Q: What is the target, and where does the binder sit?

A: The target is a bacterial SnoaL-like domain-containing protein. A helical minibinder of 73 residues lies against its helices and nearby loops, on a hydrophobic patch edged with charges. All structures and binding effects here are computed, not measured.

Q: The target sequence is: MSLSKNHNIINNNTQIPLPIKLFVDFTNASDSKSFIDLFTEDAYLEDWGRTYLGREGASSWNQTDNIGQNSHFEIKSFKTNNQPDSYVLTVKVSGNGYNGTGDIAFTLKGNQIASMVIS

The starting binder is: SLSPRERRDEEIKEEVLAELRKAKSDAELQQIAEEIIEYAKQNPGYSEEDIRTILRVLLKYMREAAAREAAAQ

Predicted starting complex, target first:
Amino acid sequence: MSLSKNHNIINNNTQIPLPIKLFVDFTNASDSKSFIDLFTEDAYLEDWGRTYLGREGASSWNQTDNIGQNSHFEIKSFKTNNQPDSYVLTVKVSGNGYNGTGDIAFTLKGNQIASMVIS
Amino acid sequence: SLSPRERRDEEIKEEVLAELRKAKSDAELQQIAEEIIEYAKQNPGYSEEDIRTILRVLLKYMREAAAREAAAQ
């Protein structure tokens, strides 16, 4: 009858690519081994200018800044960029390390995370 | 012989893979995967450990699909 109060028509494209969804879910489940497997062999990670390379870098960042700090992510929003396979996730982070809301920029390659940049 | 946990994990793996194989596109795969995760999180029959198994099966499926795609190029 009445059109729904359907602000969601514009947001129906909030489908988060599975690798990014699993980035959040494995963090929240404290599954470090599976978390690291989300990344390509040559992944590029950057956190406020600090650089971490490959799966070894992802493991280091995860221990120092993510699961090792008991981080928990609440997804606030998600959008695509103007480039293929490029996305921005807005998360509220809580835990023993960083607490706050911020953006994580991802690129994907072959259903894996090729880069992750927090700035 | 399989422990009860290993048997449960095998059951979950079979169920998840059966659903994922129904996907005919990357878009359908994403939708099916999200539905599985949300169903398990809302269903008290799935423990936190079960949900972790689901997530690991999804991860392995994605990695295998990426490897097949890379080999075909």

In the first round, does R63G loosen the binder's hold?

A: Yes, the predicted hold is far weaker. Arg63, in the binder's third helix, sits near the target's Arg55, so removing it might seem to relieve repulsion. Yet the variant has no reliable pose. Glycine may destabilize the helix, but the starting contacts do not explain the loss. The starting design remains the incumbent, the best so far.

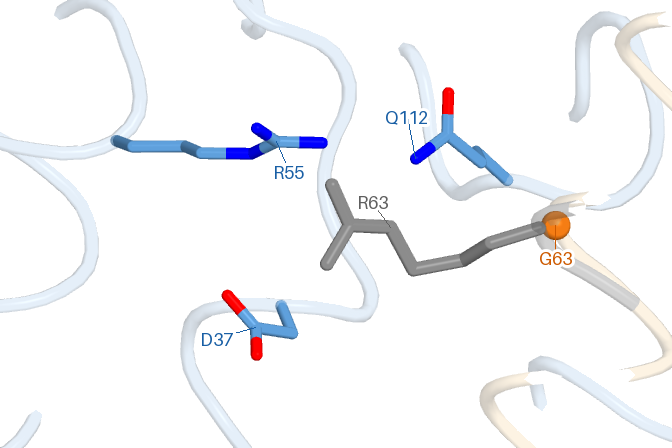
R63G beside target Asp37, Arg55 and Gln112, with the old side chain gray, the new one orange and target residues blue. The close-ups each come from a single predicted structure, whose polar contacts are dashed; the text follows the consensus of the predictions, so the two can differ.

Q: Does binding survive K41G intact?

A: No, it is predicted to weaken sharply, and the substitution is dropped. Lys41, in the binder's second helix, forms a salt bridge with target Asp25 while lying near the like-charged Lys21. Glycine offers no charge and favors helices poorly, and either could explain why the binder's placement becomes uncertain.

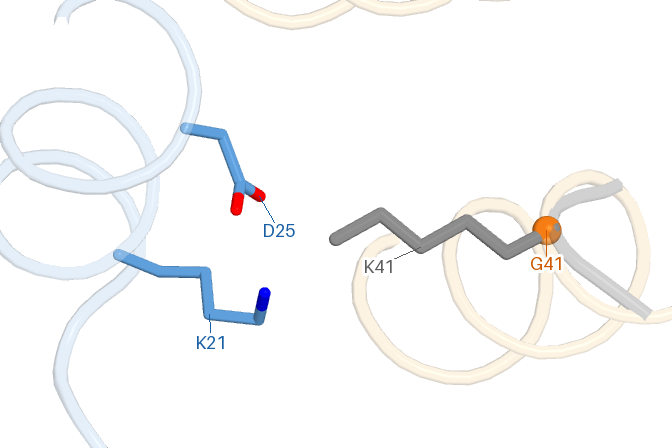
K41G with target Lys21 and Asp25.

Q: What would you expect from L58A?

A: Expect much weaker binding, so the incumbent stays. Leu58, in the binder's third helix, has no consistent contact with the target, yet the alanine variant has no dependable pose. Contacts do not account for this, though the leucine may support the binder's own fold.

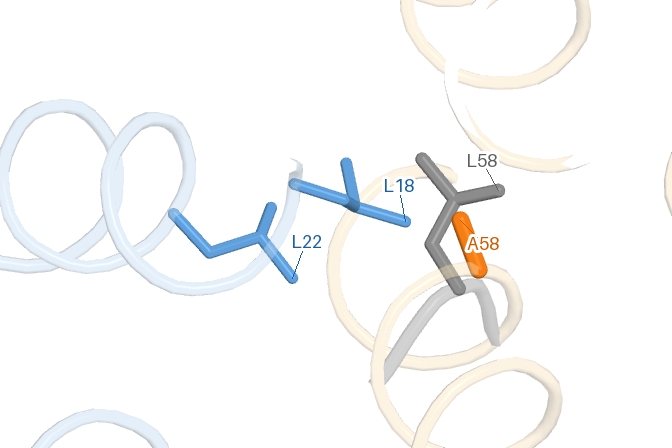
L58A with target Leu18 and Leu22.

Q: How is binding affected by E38K together with R63S?

A: Very negatively, in the prediction, and neither is kept. The binder's Glu38, in the second helix, only grazes target Lys21, and a lysine there could bring like charges together. Serine at 63 removes the arginine near target Arg55. No clear binding arrangement emerges, and the blame cannot be divided between the two.

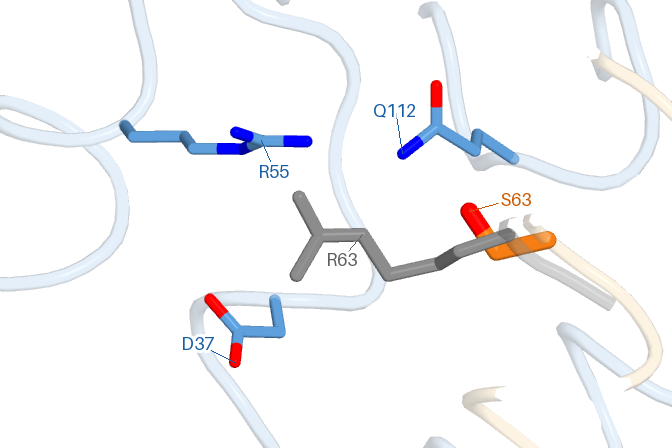
R63S with target Asp37, Arg55 and Gln112.

Q: Is R56A worth synthesizing if my goal is tighter binding?

A: No, it is predicted to bind far worse and is set aside. Arg56, in the binder's third helix, makes a salt bridge with target Asp31. Alanine cannot, and the variant has no settled position, suggesting that this charge pair helps anchor the starting design.

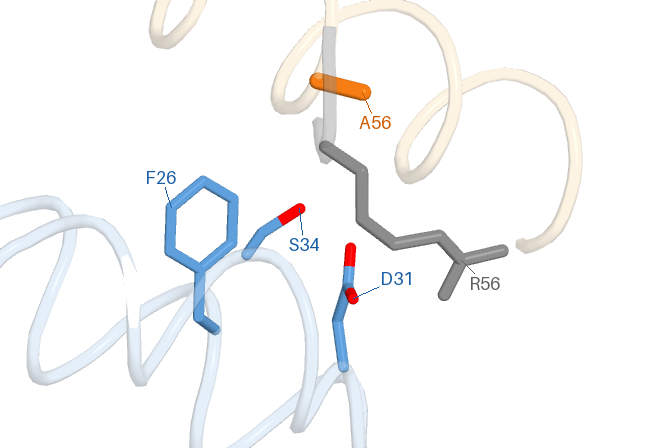
R56A with target Phe26, Asp31 and Ser34.

Q: Say whether L59Y with M62I hurts or helps.

A: The pair hurts predicted binding badly and is discarded. On the binder's third helix, Leu59 rests against target Phe26, Ser34 and Asp37, and Met62 against Leu18, Pro19 and Asn111. With both replaced, the pose is unreliable. Tyrosine may be too bulky, or branched isoleucine may fit less well than flexible methionine, but this round cannot separate them.

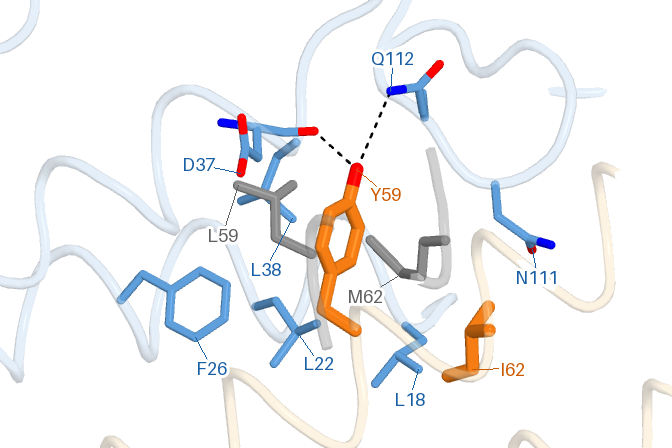
L59Y and M62I with target Leu18, Leu22, Phe26, Asp37 and Asn111.

Q: Does Q30I reduce the binder's hold?

A: Yes, the computed hold is greatly reduced, so the starting design still leads. Gln30, in the binder's second helix, lies against target Gln15, Pro17 and Leu18 and hydrogen-bonds to the Leu18 backbone. The variant cannot be placed with confidence. Isoleucine cannot make that bond, and its branched shape may crowd the site.

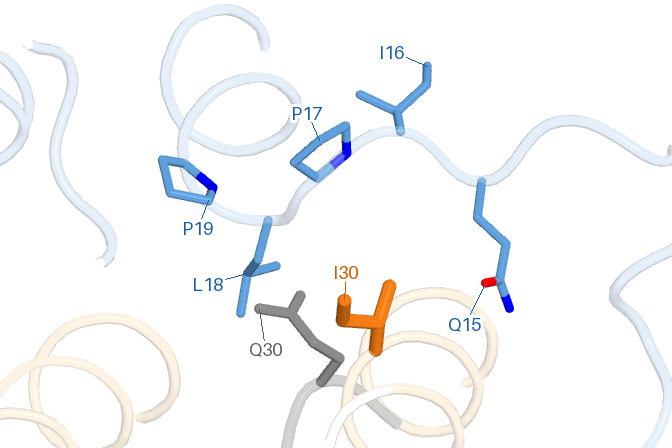
Q30I with target Gln15, Ile16, Pro17, Leu18 and Pro19.

Q: Does binding survive E35S and L55K together?

A: Yes, and it is predicted to improve. The binder's Glu35, in the second helix, has no lasting target contact, whereas Ser35 hydrogen-bonds to the backbone of target Asn8. In the third helix, Lys55 keeps the leucine's contacts with target Leu22, Asp25 and Phe26 and adds a salt bridge to Asp25. A hydrocarbon stem with a charged tip plausibly suits this mixed surface.

Elsewhere, binder Glu34 pairs with target Lys21, binder Ile36 meets target Leu3, and binder Ala66 meets target Gln112. The binder's Lys41 loses both its bridge to Asp25 and its closeness to Lys21, and its Met62 leaves target Pro19. Neither substitution can be credited alone, and both pass into the new incumbent.

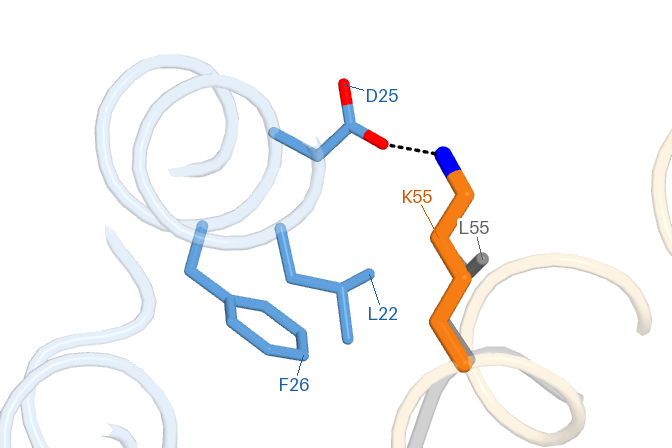
L55K with target Leu22, Asp25 and Phe26, the old binder laid onto the new pose.

Q: What should I expect if A33K is applied to that design?

A: Expect weaker binding, which leaves the incumbent unchanged. Ala33, in the binder's second helix, just brushes target Leu18. Lysine presses against it and new contacts appear, including hydrogen bonds to target His7. However, binder Gln30 loses its backbone hydrogen bonds to target Ile16 and Leu18 and its contact with Pro17. The longer side chain may displace this part of the helix.

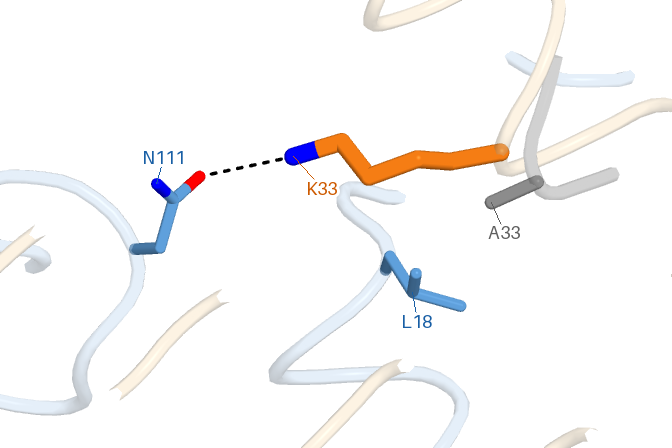
A33K with target Leu18 and Asn111.

Q: How do N43Q and R63K together affect binding?

A: Hardly at all, by the prediction, and they are not carried forward. Binder position 43 is in a loop and makes no steady target contact with either residue. Lys63 does what Arg63 does in the incumbent, touching target Asp37 and forming a salt bridge with it, close to Arg55. Keeping the positive charge may be enough there. Binder Gln30 also loses some contacts, at no evident net cost.

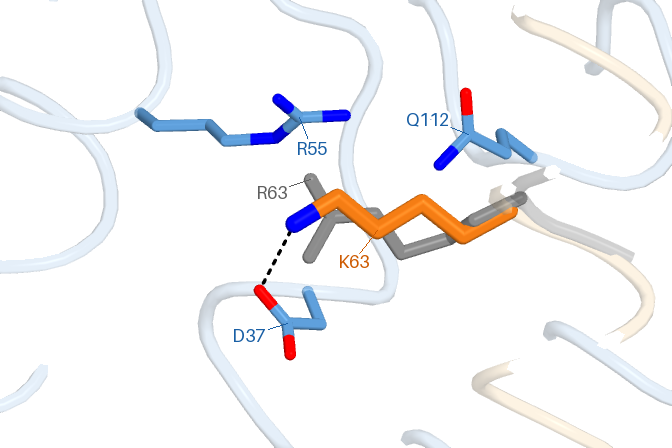
R63K with target Asp37, Arg55 and Gln112.

Q: Is Q30A worth making for tighter binding?

A: Yes, likely so, as predicted binding is far stronger. Alanine gives up the glutamine's hydrogen bonds to the target backbone at Ile16 and Leu18 and its packing against Pro17 and Leu18, and only skims Leu18 and Asn111. In exchange, binder Asp26 settles against target Gly110 and makes a backbone hydrogen bond with Asn111, while binder Glu34 reaches Leu18. A small residue seems to let the helix seat better, which also fits the poor result with isoleucine. Q30A joins the incumbent.

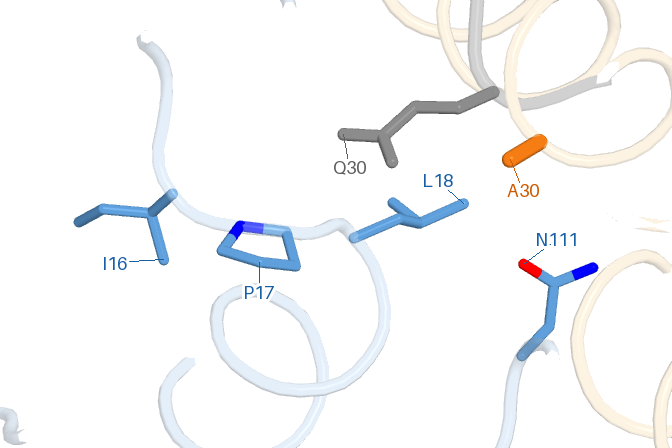
Q30A with target Ile16, Pro17, Leu18 and Asn111.

Q: Does K55R hurt or help?

A: It hurts greatly in the prediction, so Lys55 stays. Locally, arginine looks similar, touching target Leu22 and Phe26 and bridging to Asp25. But the binder's Asp26 loses target Gly110 and Asn111, and its Glu34 no longer lies against Leu18. New contacts with target Gln15, Leu18 and Pro19 do not compensate. The larger charged group may shift the whole binder.

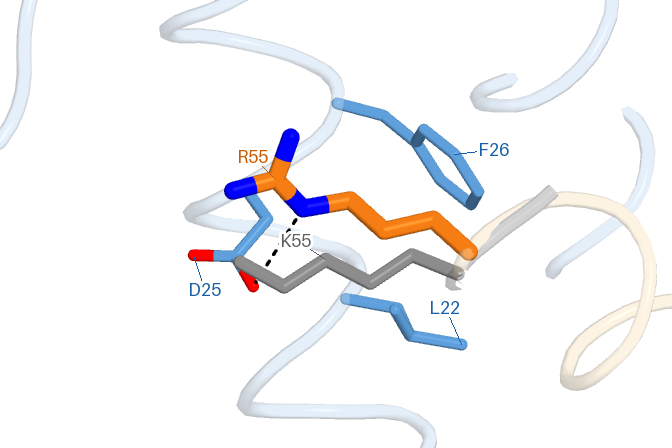
K55R with target Leu22, Asp25 and Phe26.

Q: Does A33M weaken the hold on the target?

A: Yes, the modelled hold is much weaker, and Ala33 is retained. Methionine makes fuller contact with target Leu18 than alanine does, but the same contacts of binder Asp26 and Glu34 disappear as in the previous round. Since both lysine and methionine do worse here, size is a likelier cause than charge.

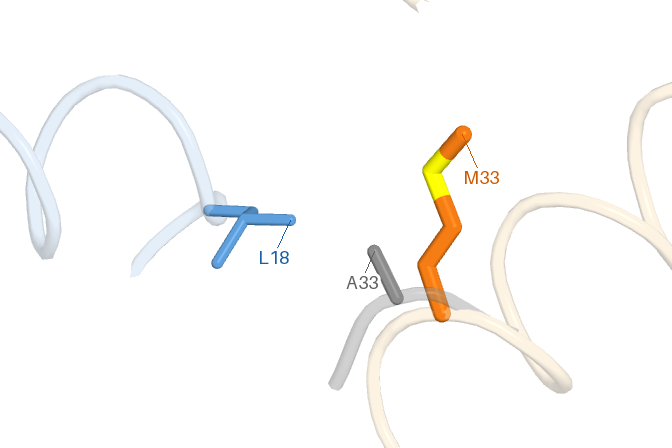
A33M with target Leu18.

Q: Does binding come through Y39H intact?

A: Yes, it is predicted to be about the same. The binder's Tyr39, in the second helix, rests on target Leu3 and Asn6, while histidine keeps only Leu3. A smaller ring appears adequate but brings no advantage, so the incumbent keeps tyrosine.

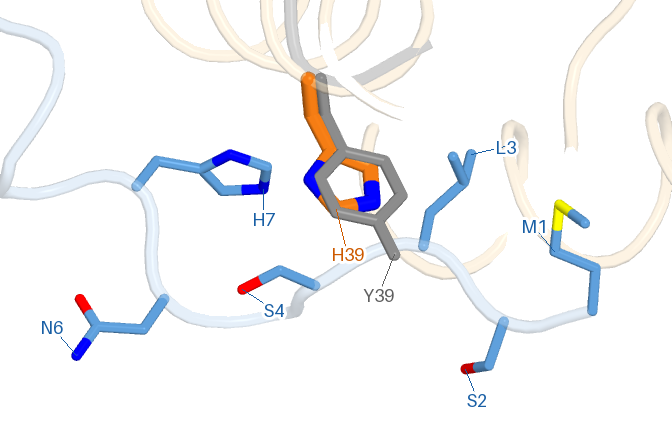
Y39H with target residues including Leu3, Asn6 and His7.

Q: What would you expect from A30T combined with R63W?

A: Expect far weaker binding, with neither substitution kept. Threonine adds a branch where binder Ala30 lightly touches target Leu18 and Asn111. Tryptophan removes the charge with which binder Arg63 pairs with target Asp37, and adds bulk beside Arg55. No trustworthy pose results, and either change could be responsible.

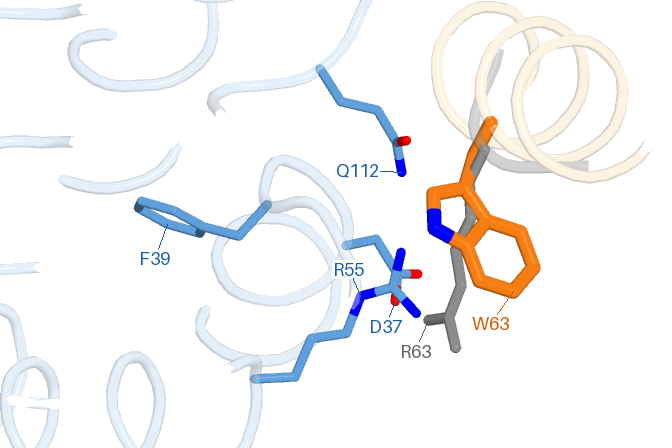
R63W with target Asp37, Phe39, Arg55 and Gln112.

Q: How is binding affected by L59A?

A: Positively, according to the prediction, and it enters the incumbent. The binder's Leu59 contacts target Phe26, Ser34, Asp37 and Leu38, whereas alanine touches only Phe26. Binder Lys55 now packs against target Asp25, and binder Arg56 leaves Phe26. Fewer local contacts do not readily explain a gain, though less bulk may let the third helix sit more comfortably.

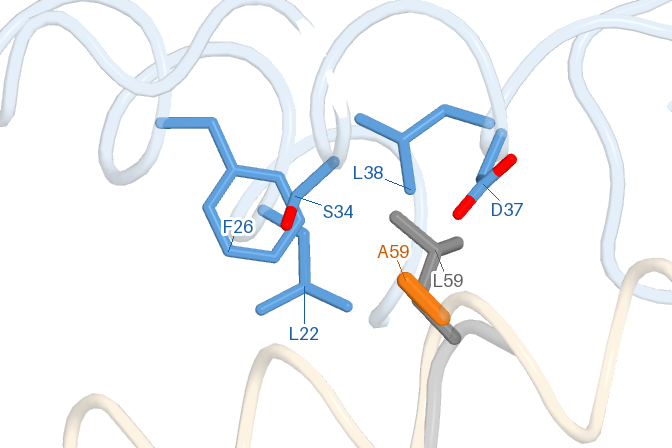
L59A with target Leu22, Phe26, Ser34, Asp37 and Leu38.

Q: Which design ranks best overall?

A: The one carrying Q30A, E35S, L55K and L59A: SLSPRERRDEEIKEEVLAELRKAKSDAELAQIAESIIEYAKQNPGYSEEDIRTIKRVLAKYMREAAAREAAAQ

It is predicted to bind far better than the start, with a confidently modelled interface.

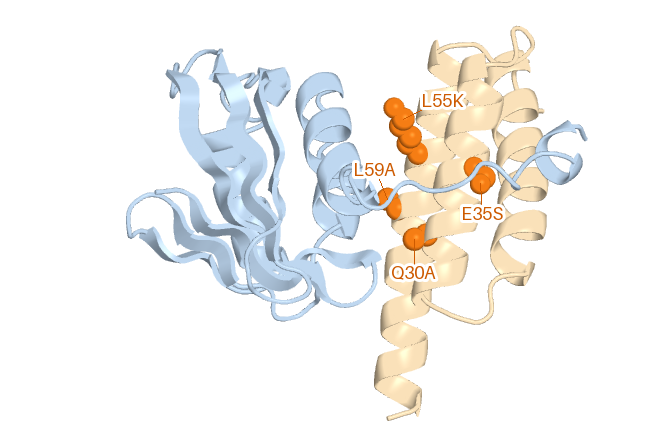
The whole final complex, with the target pale blue, the binder pale orange and side chains that differ from the start as orange spheres.

Q: What does this target want from a binder?

A: The predictions favor hydrophobic contact bordered by matched charges. On the binder, that means lysine at 55, lying across target Leu22 and Phe26 and pairing with Asp25, and methionine at 62 against Leu18 and Asn111. It also means glutamate at 34 for target Lys21 and Leu18, and arginine or lysine at 63 for target Asp37.

Around the edges, binder Asp26 meets target Gly110 and Asn111, and binder Ser35 hydrogen-bonds to the target backbone, at His7 and Ile9 in the final model. The binder's Glu15, Glu19, Ile36, Tyr39 and Tyr46 gather around target Leu3. Many of these positions are never varied, so their roles rest on modelled contacts alone.

The predictions also favor alanine at binder positions 30, 33 and 59. They disfavor bulk at 30 and 33, arginine at 55 and uncharged residues at 63, as well as cutting back Lys41, Arg56 or Leu58, at least in the starting design. A side chain that adds local contact tends not to be favored when it costs the neighboring residues theirs.